Q: The target is an archaeal endonuclease: MAFFVYMLRCSDGSLYTGYTSDLRRRLEEHKNGRGSRYVRSRLPVYLVHVEGFTRRKDAMKREREIKKLSRKQKKRLAGS

The starting binder is a nanobody: QVQLQESGGGLVQPGGSLRLSCAASGSIFTLLLMGWYRQAPGKQREQVATISRSGSINYADSVKGRFTISRDNAKNTVYLQMNSLKPEDTAVYYCNAFRGLLVLEMPQSWGQGTQVTVSS

In silico complex, binder last:
């Protein structure tokens, strides 16, 4: 089983963090306006960071860690 | 389009070692995550190891301590050093990558696979 933590750069320059067991499907949902309300209002979005995990708990923990990072720290993960 | 080419598979005795390589080629892009998956006959494909562009690494419990993933960003290549190989490591090993989505639809690419067989 695979789990992913990912970051999107939104149209307003902000960074969105999520986790999923199916990154391709989740990205399609976001791009088609069927993802989170935050992302839907800030299209288009670009995939800028991904980490892979074999356990859901590890992915969930990492998502929470990334969400607590400063904007500057998040930009470093996204390579900006 | 990103194309992934695996190499380094083969037949090896239990306790032996192999090093897999996966080279990425194609359109200008950033490879955000590269990794290795494997599939044995009759089983679901499973994640073995992943490495992000920032260097974050994760291993499946079954290979931790025996396998090492590494990445050469200059060559757009990911490696899997497999030590202390066991018959249960026998599988087709697939390279996988997620790229930055600058324009289009297909963020994920798969290689065609390389066979690893561990048998005496």
């Amino acid at each position: 089983m695979a789990f992913f933590v990912y970051m999107l750069r939104c149209s307003d320059g902000s960074l969105y963090t999520g986790y999923t067991s199916d990154l391709r499907r989740r990205l399609e949902e976001h791009k088609n306006g069927r993802g989170s309300r935050y992302v839907r209002s800030r299209l288009p979005v670009y995939l800028v960071h991904v980490e892979g995990f074999t356990r859901r708990k590890d992915a969930m923990k990492r998502e929470r860690e990334i969400k607590k990072l400063s904007r500057k720290q998040k930009k470093r993960l996204a390579g900006s | 389009q990103v194309q992934l080419q695996e190499s380094g598979g083969g037949l090896v005795q239990p306790g032996g070692s192999l090093r897999l390589s996966c080279a990425a080629s194609g359109s200008i892009f950033t490879l955000l995550l590269m990794g290795w998956y494997r599939q044995a006959p009759g089983k679901q494909r499973e994640q073995v190891a992943t490495i992000s562009r920032s260097g974050s690494i994760n291993y499946a419990d079954s290979v931790k301590g025996r396998f090492t993933i590494s990445r050469d960003n200059a060559k757009n290549t990911v490696y899997l050093q497999m030590n202390s190989l066991k018959p249960e490591d026998t599988a087709v090993y697939y390279c996988n990558a997620f790229r930055g989505l600058l324009v289009l639809e297909m963020p994920q690419s798969w290689g065609q696979g390389t066979q690893v067989t561990v048998s005496s």

How does it sit?

A: All structures and binding outcomes here are computed, not measured. Numbering runs sequentially along each chain, with no antibody scheme.

The binder lies along the target's strand from Tyr46 to Phe53. In CDR1, Leu32 covers target Leu47, Val48, His49 and Val50, while Leu33 meets Phe4, Val50 and Glu51. Framework Gln47 and CDR2's Thr50 hydrogen-bond to the backbone of target Phe53 and Gly52, respectively. CDR3 rests against target Phe4 and the helix bearing Leu23, Arg24 and Leu27.

Q: What do Leu32Pro and Arg53Tyr do together?

A: The modelled interaction gets much weaker. Proline no longer reaches target Val50. In CDR2, Arg53's hydrogen bond to the backbone of target Ala78 gives way to a tyrosine grazing Gly79. New contacts form elsewhere, but apparently do not compensate. Either mutation could be responsible.

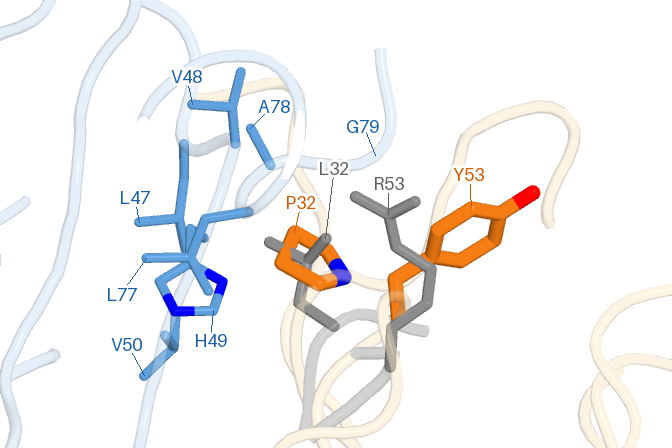
Leu32Pro and Arg53Tyr near target Leu47 to Val50 and Leu77 to Gly79, with old side chains gray, new ones orange and target residues blue. The close-ups each come from a single predicted structure, whose polar contacts are dashed; some don't hold up in repeat predictions, and the text doesn't count them.

Q: What about Leu32Phe alone?

A: It is predicted to be strongly deleterious, and the binder cannot be placed reliably. The ring may be too bulky for leucine's spot on the strand.

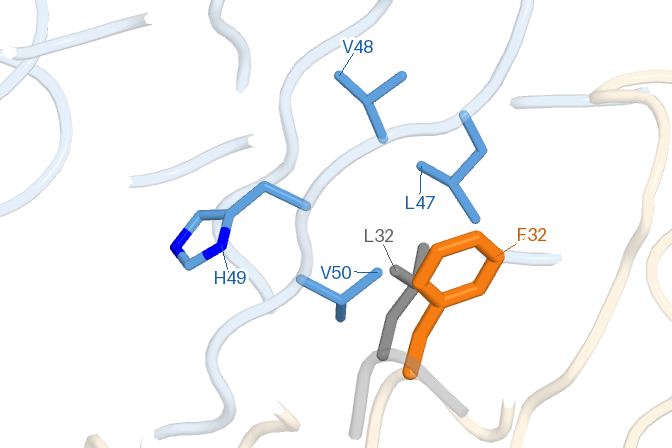
Leu32Phe beside target Leu47, Val48, His49 and Val50.

Q: And Leu32Ile with Leu104Ile?

A: This variant is far inferior by the score. Ile32 touches the same four target residues, and CDR3's Ile104 gains a backbone hydrogen bond to target Lys31. However, binder Leu33 loses target Glu51, and binder Gln47 shifts its hydrogen bond from target Phe53 to Gly52, suggesting altered seating.

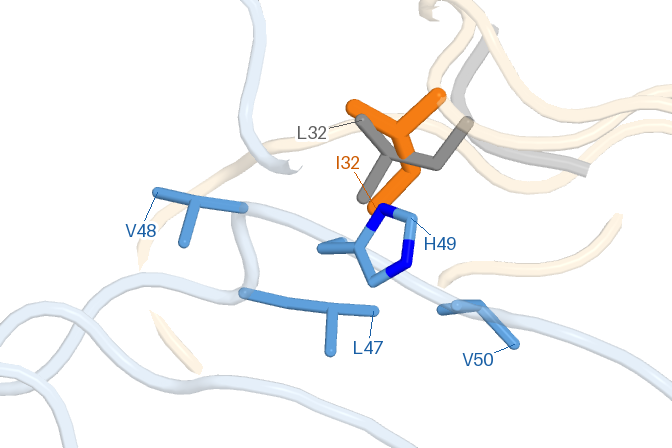
Leu32Ile against target Leu47 through Val50.

Q: How do Thr50Ile and Gln108Glu fare?

A: The pair is expected to make a much weaker binder. CDR3's Glu108 gains a salt bridge with target Arg24, but Ile50 has no hydroxyl to bond with the backbone of target Gly52. Binder Gln47 and Arg53 also lose their hydrogen bonds. Those losses plausibly outweigh the new charge pair.

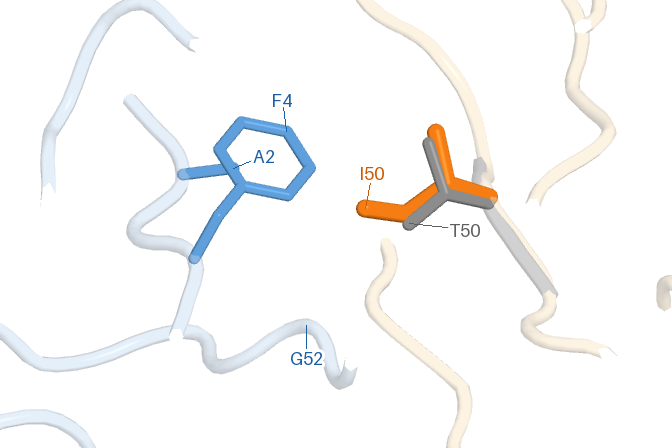
Thr50Ile near target Ala2, Phe4 and Gly52, with the old binder laid onto the new pose.

Q: What happens with Ser54Phe and Gly100Met?

A: They are predicted to be very harmful, and no dependable pose emerges. CDR2's Ser54 originally brushes target His49 and Leu77, and CDR3's Gly100 brushes Leu47. One or both sites may lack room for a large side chain.

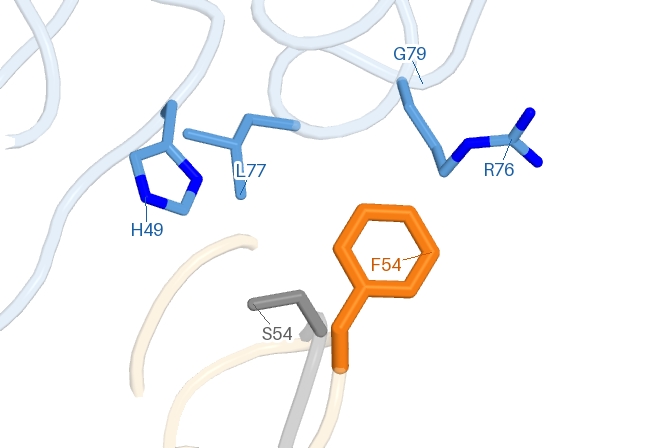
Ser54Phe near target His49, Arg76, Leu77 and Gly79.

Q: And Leu32Ile by itself?

A: The modelled interaction weakens sharply. Its four target neighbours remain, but binder Gln47 again trades its bond to target Phe53 for one to Gly52, and binder Thr50 stops packing against Gly52. Since even an isomer is costly, leucine's exact shape probably matters; isoleucine branches closer to the backbone.

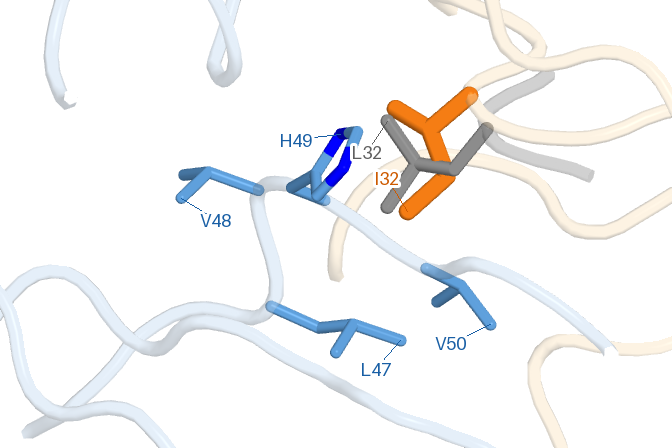
Leu32Ile alone, beside target Leu47 through Val50.

Q: What comes of Ser56Asn with Leu104Pro?

A: This variant is superior by the score and becomes the current lead. CDR2's Asn56 lies against target Glu51 as serine does, while Pro104 gives up leucine's faint contact with target Lys31. The contacts do not explain the gain. Proline might stiffen CDR3, but neither mutation is isolated.

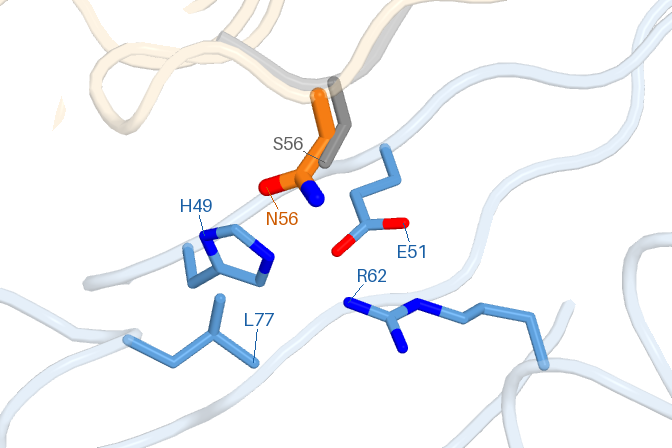
Ser56Asn among target His49, Glu51, Arg62 and Leu77.

Q: On that lead, what do Arg99Ser and Val103His do?

A: They are predicted to be highly deleterious, leaving the binder's placement uncertain. In the lead's CDR3, Arg99 only skims target Leu47, whereas Val103 nestles against Leu27, Lys31 and Val45 and forms a backbone hydrogen bond with Val45. Polar histidine may suit that patch poorly, or arginine may support the loop.

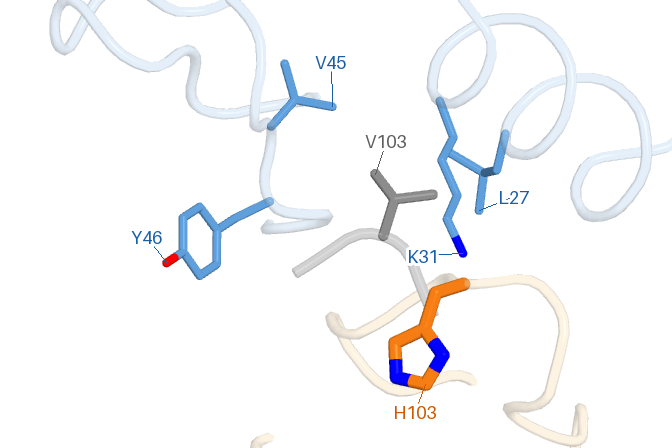
Val103His near target Leu27, Lys31, Val45 and Tyr46, with the variant laid onto the earlier design's pose.

Q: What about Gly100Ala?

A: A much weaker binder is expected. Alanine skims target Leu47 just as glycine does, but binder Leu102 loses target Pro44, and binder Val103 loses its backbone bond to Val45. The loop may need a conformation or close approach that glycine allows, which also fits the methionine variant.

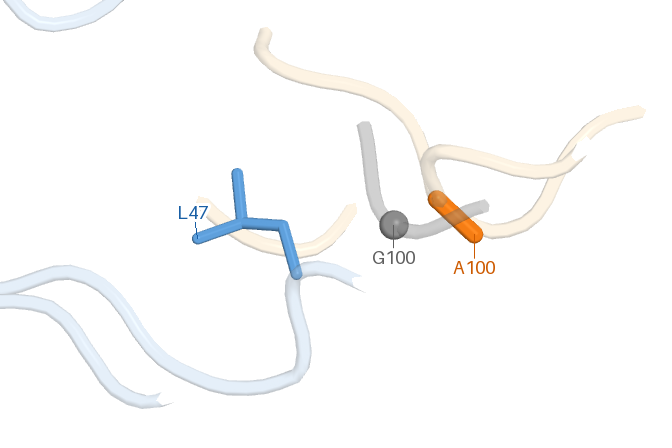
Gly100Ala beside target Leu47.

Q: And Ser54Ala with Val103Tyr?

A: Together they are predicted to be neutral, so the lead stays. Ala54 keeps serine's light touch on target His49 and Leu77. Of valine's partners, Tyr103 retains only target Lys31, and binder Leu101 loses its backbone bond to target Leu47. The contacts leave unclear why this costs so little.

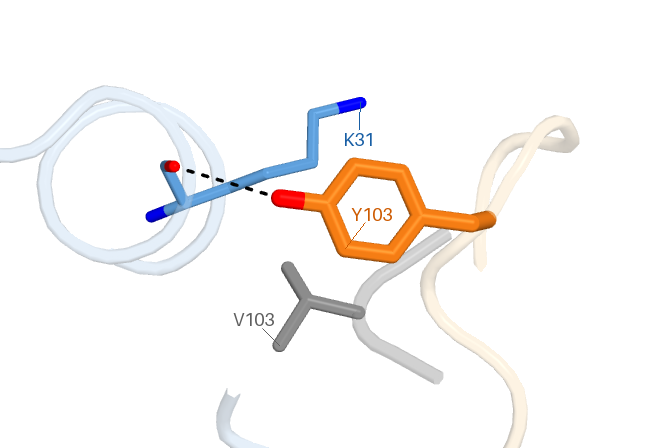
Val103Tyr beside target Lys31, with the old binder laid onto the new pose.

Q: What does Phe29Ser do?

A: It is predicted to be harmless, but brings no gain and is not kept. Neither residue at this CDR1 position steadily touches the target. Binder Arg53 picks up a hydrogen bond to the backbone of target Val48, without evident benefit.

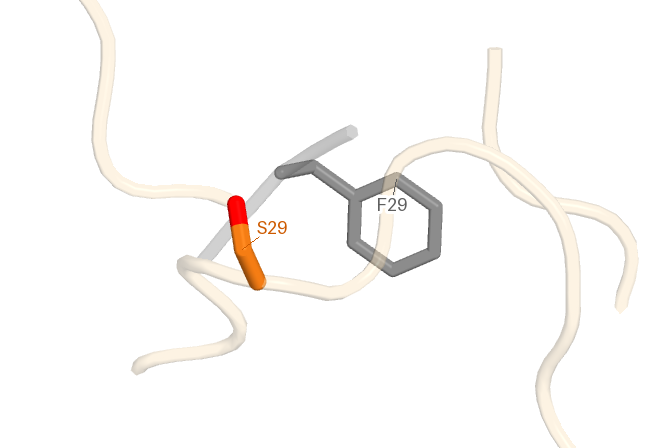
Phe29Ser, with no target residue close enough to draw.

Q: How about Asn56Tyr with Leu101Phe?

A: The modelled interaction stays about as strong, and the lead is unchanged. Tyr56 extends beyond target Glu51 to Phe53 and Arg62, so broader contact need not help. Phe101 retains leucine's hydrogen bond with target Leu47, which uses only backbone atoms.

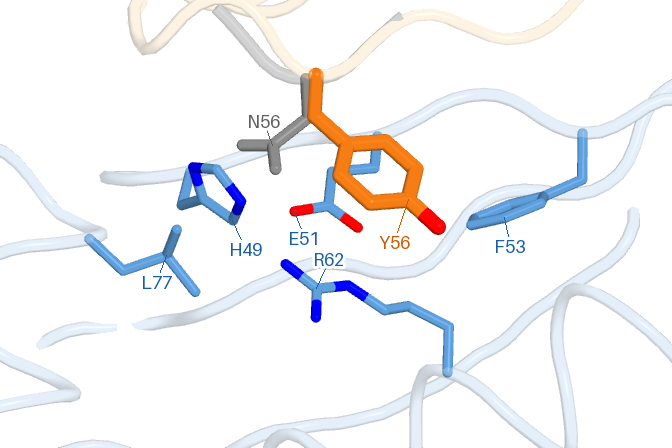
Asn56Tyr among target His49, Glu51, Phe53, Arg62 and Leu77.

Q: And Asn56Ser with Phe98Gln?

A: By the score, this variant is far inferior. Restored Ser56 still meets target Glu51. CDR3's Phe98 sits against target Phe4, Leu23 and Val50 in the lead, but glutamine merely grazes the first two, and binder Pro107 loses target Leu27. A polar amide on this hydrophobic patch is the likelier cause, though the reversion may contribute.

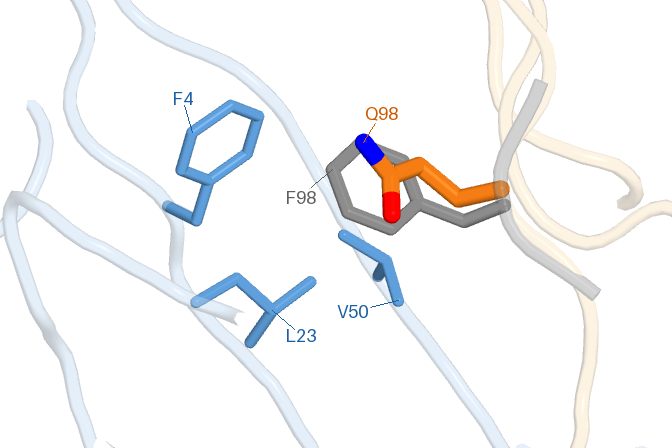
Phe98Gln near target Phe4, Leu23 and Val50.

Q: What is the effect of Thr30Gly?

A: It is predicted to be harmful. Neither residue holds a target contact, and binder Arg53 even gains a bond to target Val48's backbone, so the interface offers no explanation. Glycine may make CDR1 too flexible.

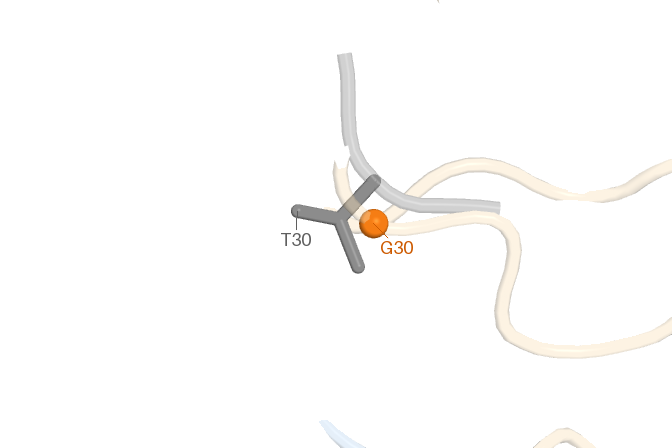
Thr30Gly, with no target residue within drawing range.

Q: What about Leu31Ile with Ser54Ala?

A: The modelled interaction gets stronger, and both mutations join the current lead. CDR1's position 31 stays clear of the target, and Ala54 brushes target His49 and Leu77 much as serine does. With contacts so similar, the cause is unclear, and neither mutation can take sole credit.

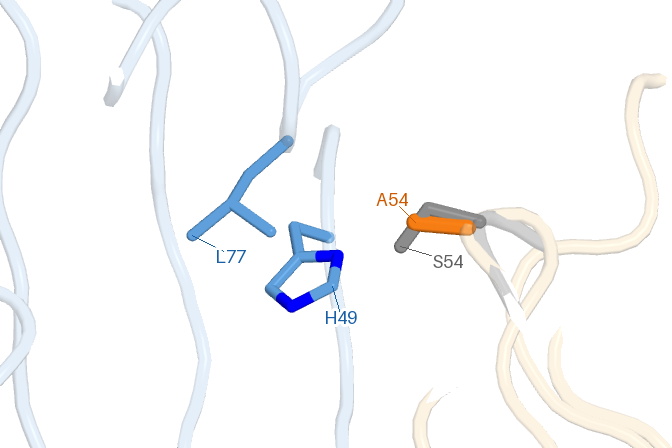
Ser54Ala beside target His49 and Leu77.

Q: And Phe98Ile on that lead?

A: It is predicted to be beneficial and is kept. Here phenylalanine contacts target Phe4 and Leu23, while isoleucine also reaches Val50. Binder Gln47 settles against target Gly52, and binder Ala54 against Leu77. A smaller side chain that is still hydrophobic probably lets the surfaces fit more closely.

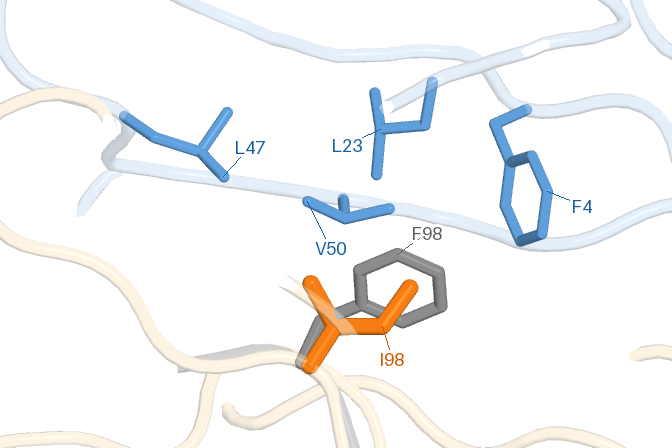
Phe98Ile among target Phe4, Leu23, Leu47 and Val50.

Q: Which design is best overall?

A: The one carrying Leu31Ile, Ser54Ala, Ser56Asn, Phe98Ile and Leu104Pro. It has a confidently modelled interface and is expected to bind far more strongly than the start.

Its sequence is: QVQLQESGGGLVQPGGSLRLSCAASGSIFTILLMGWYRQAPGKQREQVATISRAGNINYADSVKGRFTISRDNAKNTVYLQMNSLKPEDTAVYYCNAIRGLLVPEMPQSWGQGTQVTVSS

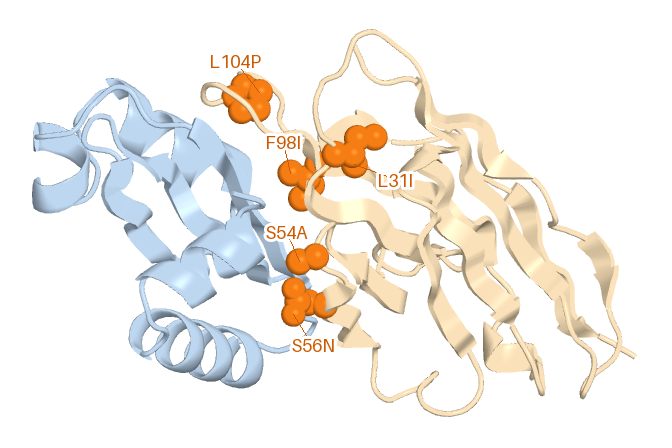
The final complex, with the target pale blue, the binder pale orange and side chains that differ from the start as orange spheres.

Q: What does this target want from a binder?

A: The predictions favor hydrophobic side chains of the right shape: binder Leu32 and Leu33 along the target's strand, and Ile98 against target Phe4, Leu23 and Val50. Binder Val103 and Pro107 cover target Leu27 and its surroundings, although tyrosine at 103 is tolerated alongside Ala54.

Hydrogen bonds to the target's backbone accompany this packing, from binder Gln47 to Phe53, Thr50 to Gly52 and Leu101 to Leu47. Framework Asp61 adds a salt bridge with target Arg55. On the binder, the predictions also favor glycine at 100, a small residue at 54, and Asn56 together with Pro104.

They argue against replacing binder Leu32, even with isoleucine, and against glycine at 30 or added bulk at 100. With less certainty, since these come from paired mutations, they disfavor a polar residue at 98 and removing Thr50's hydroxyl.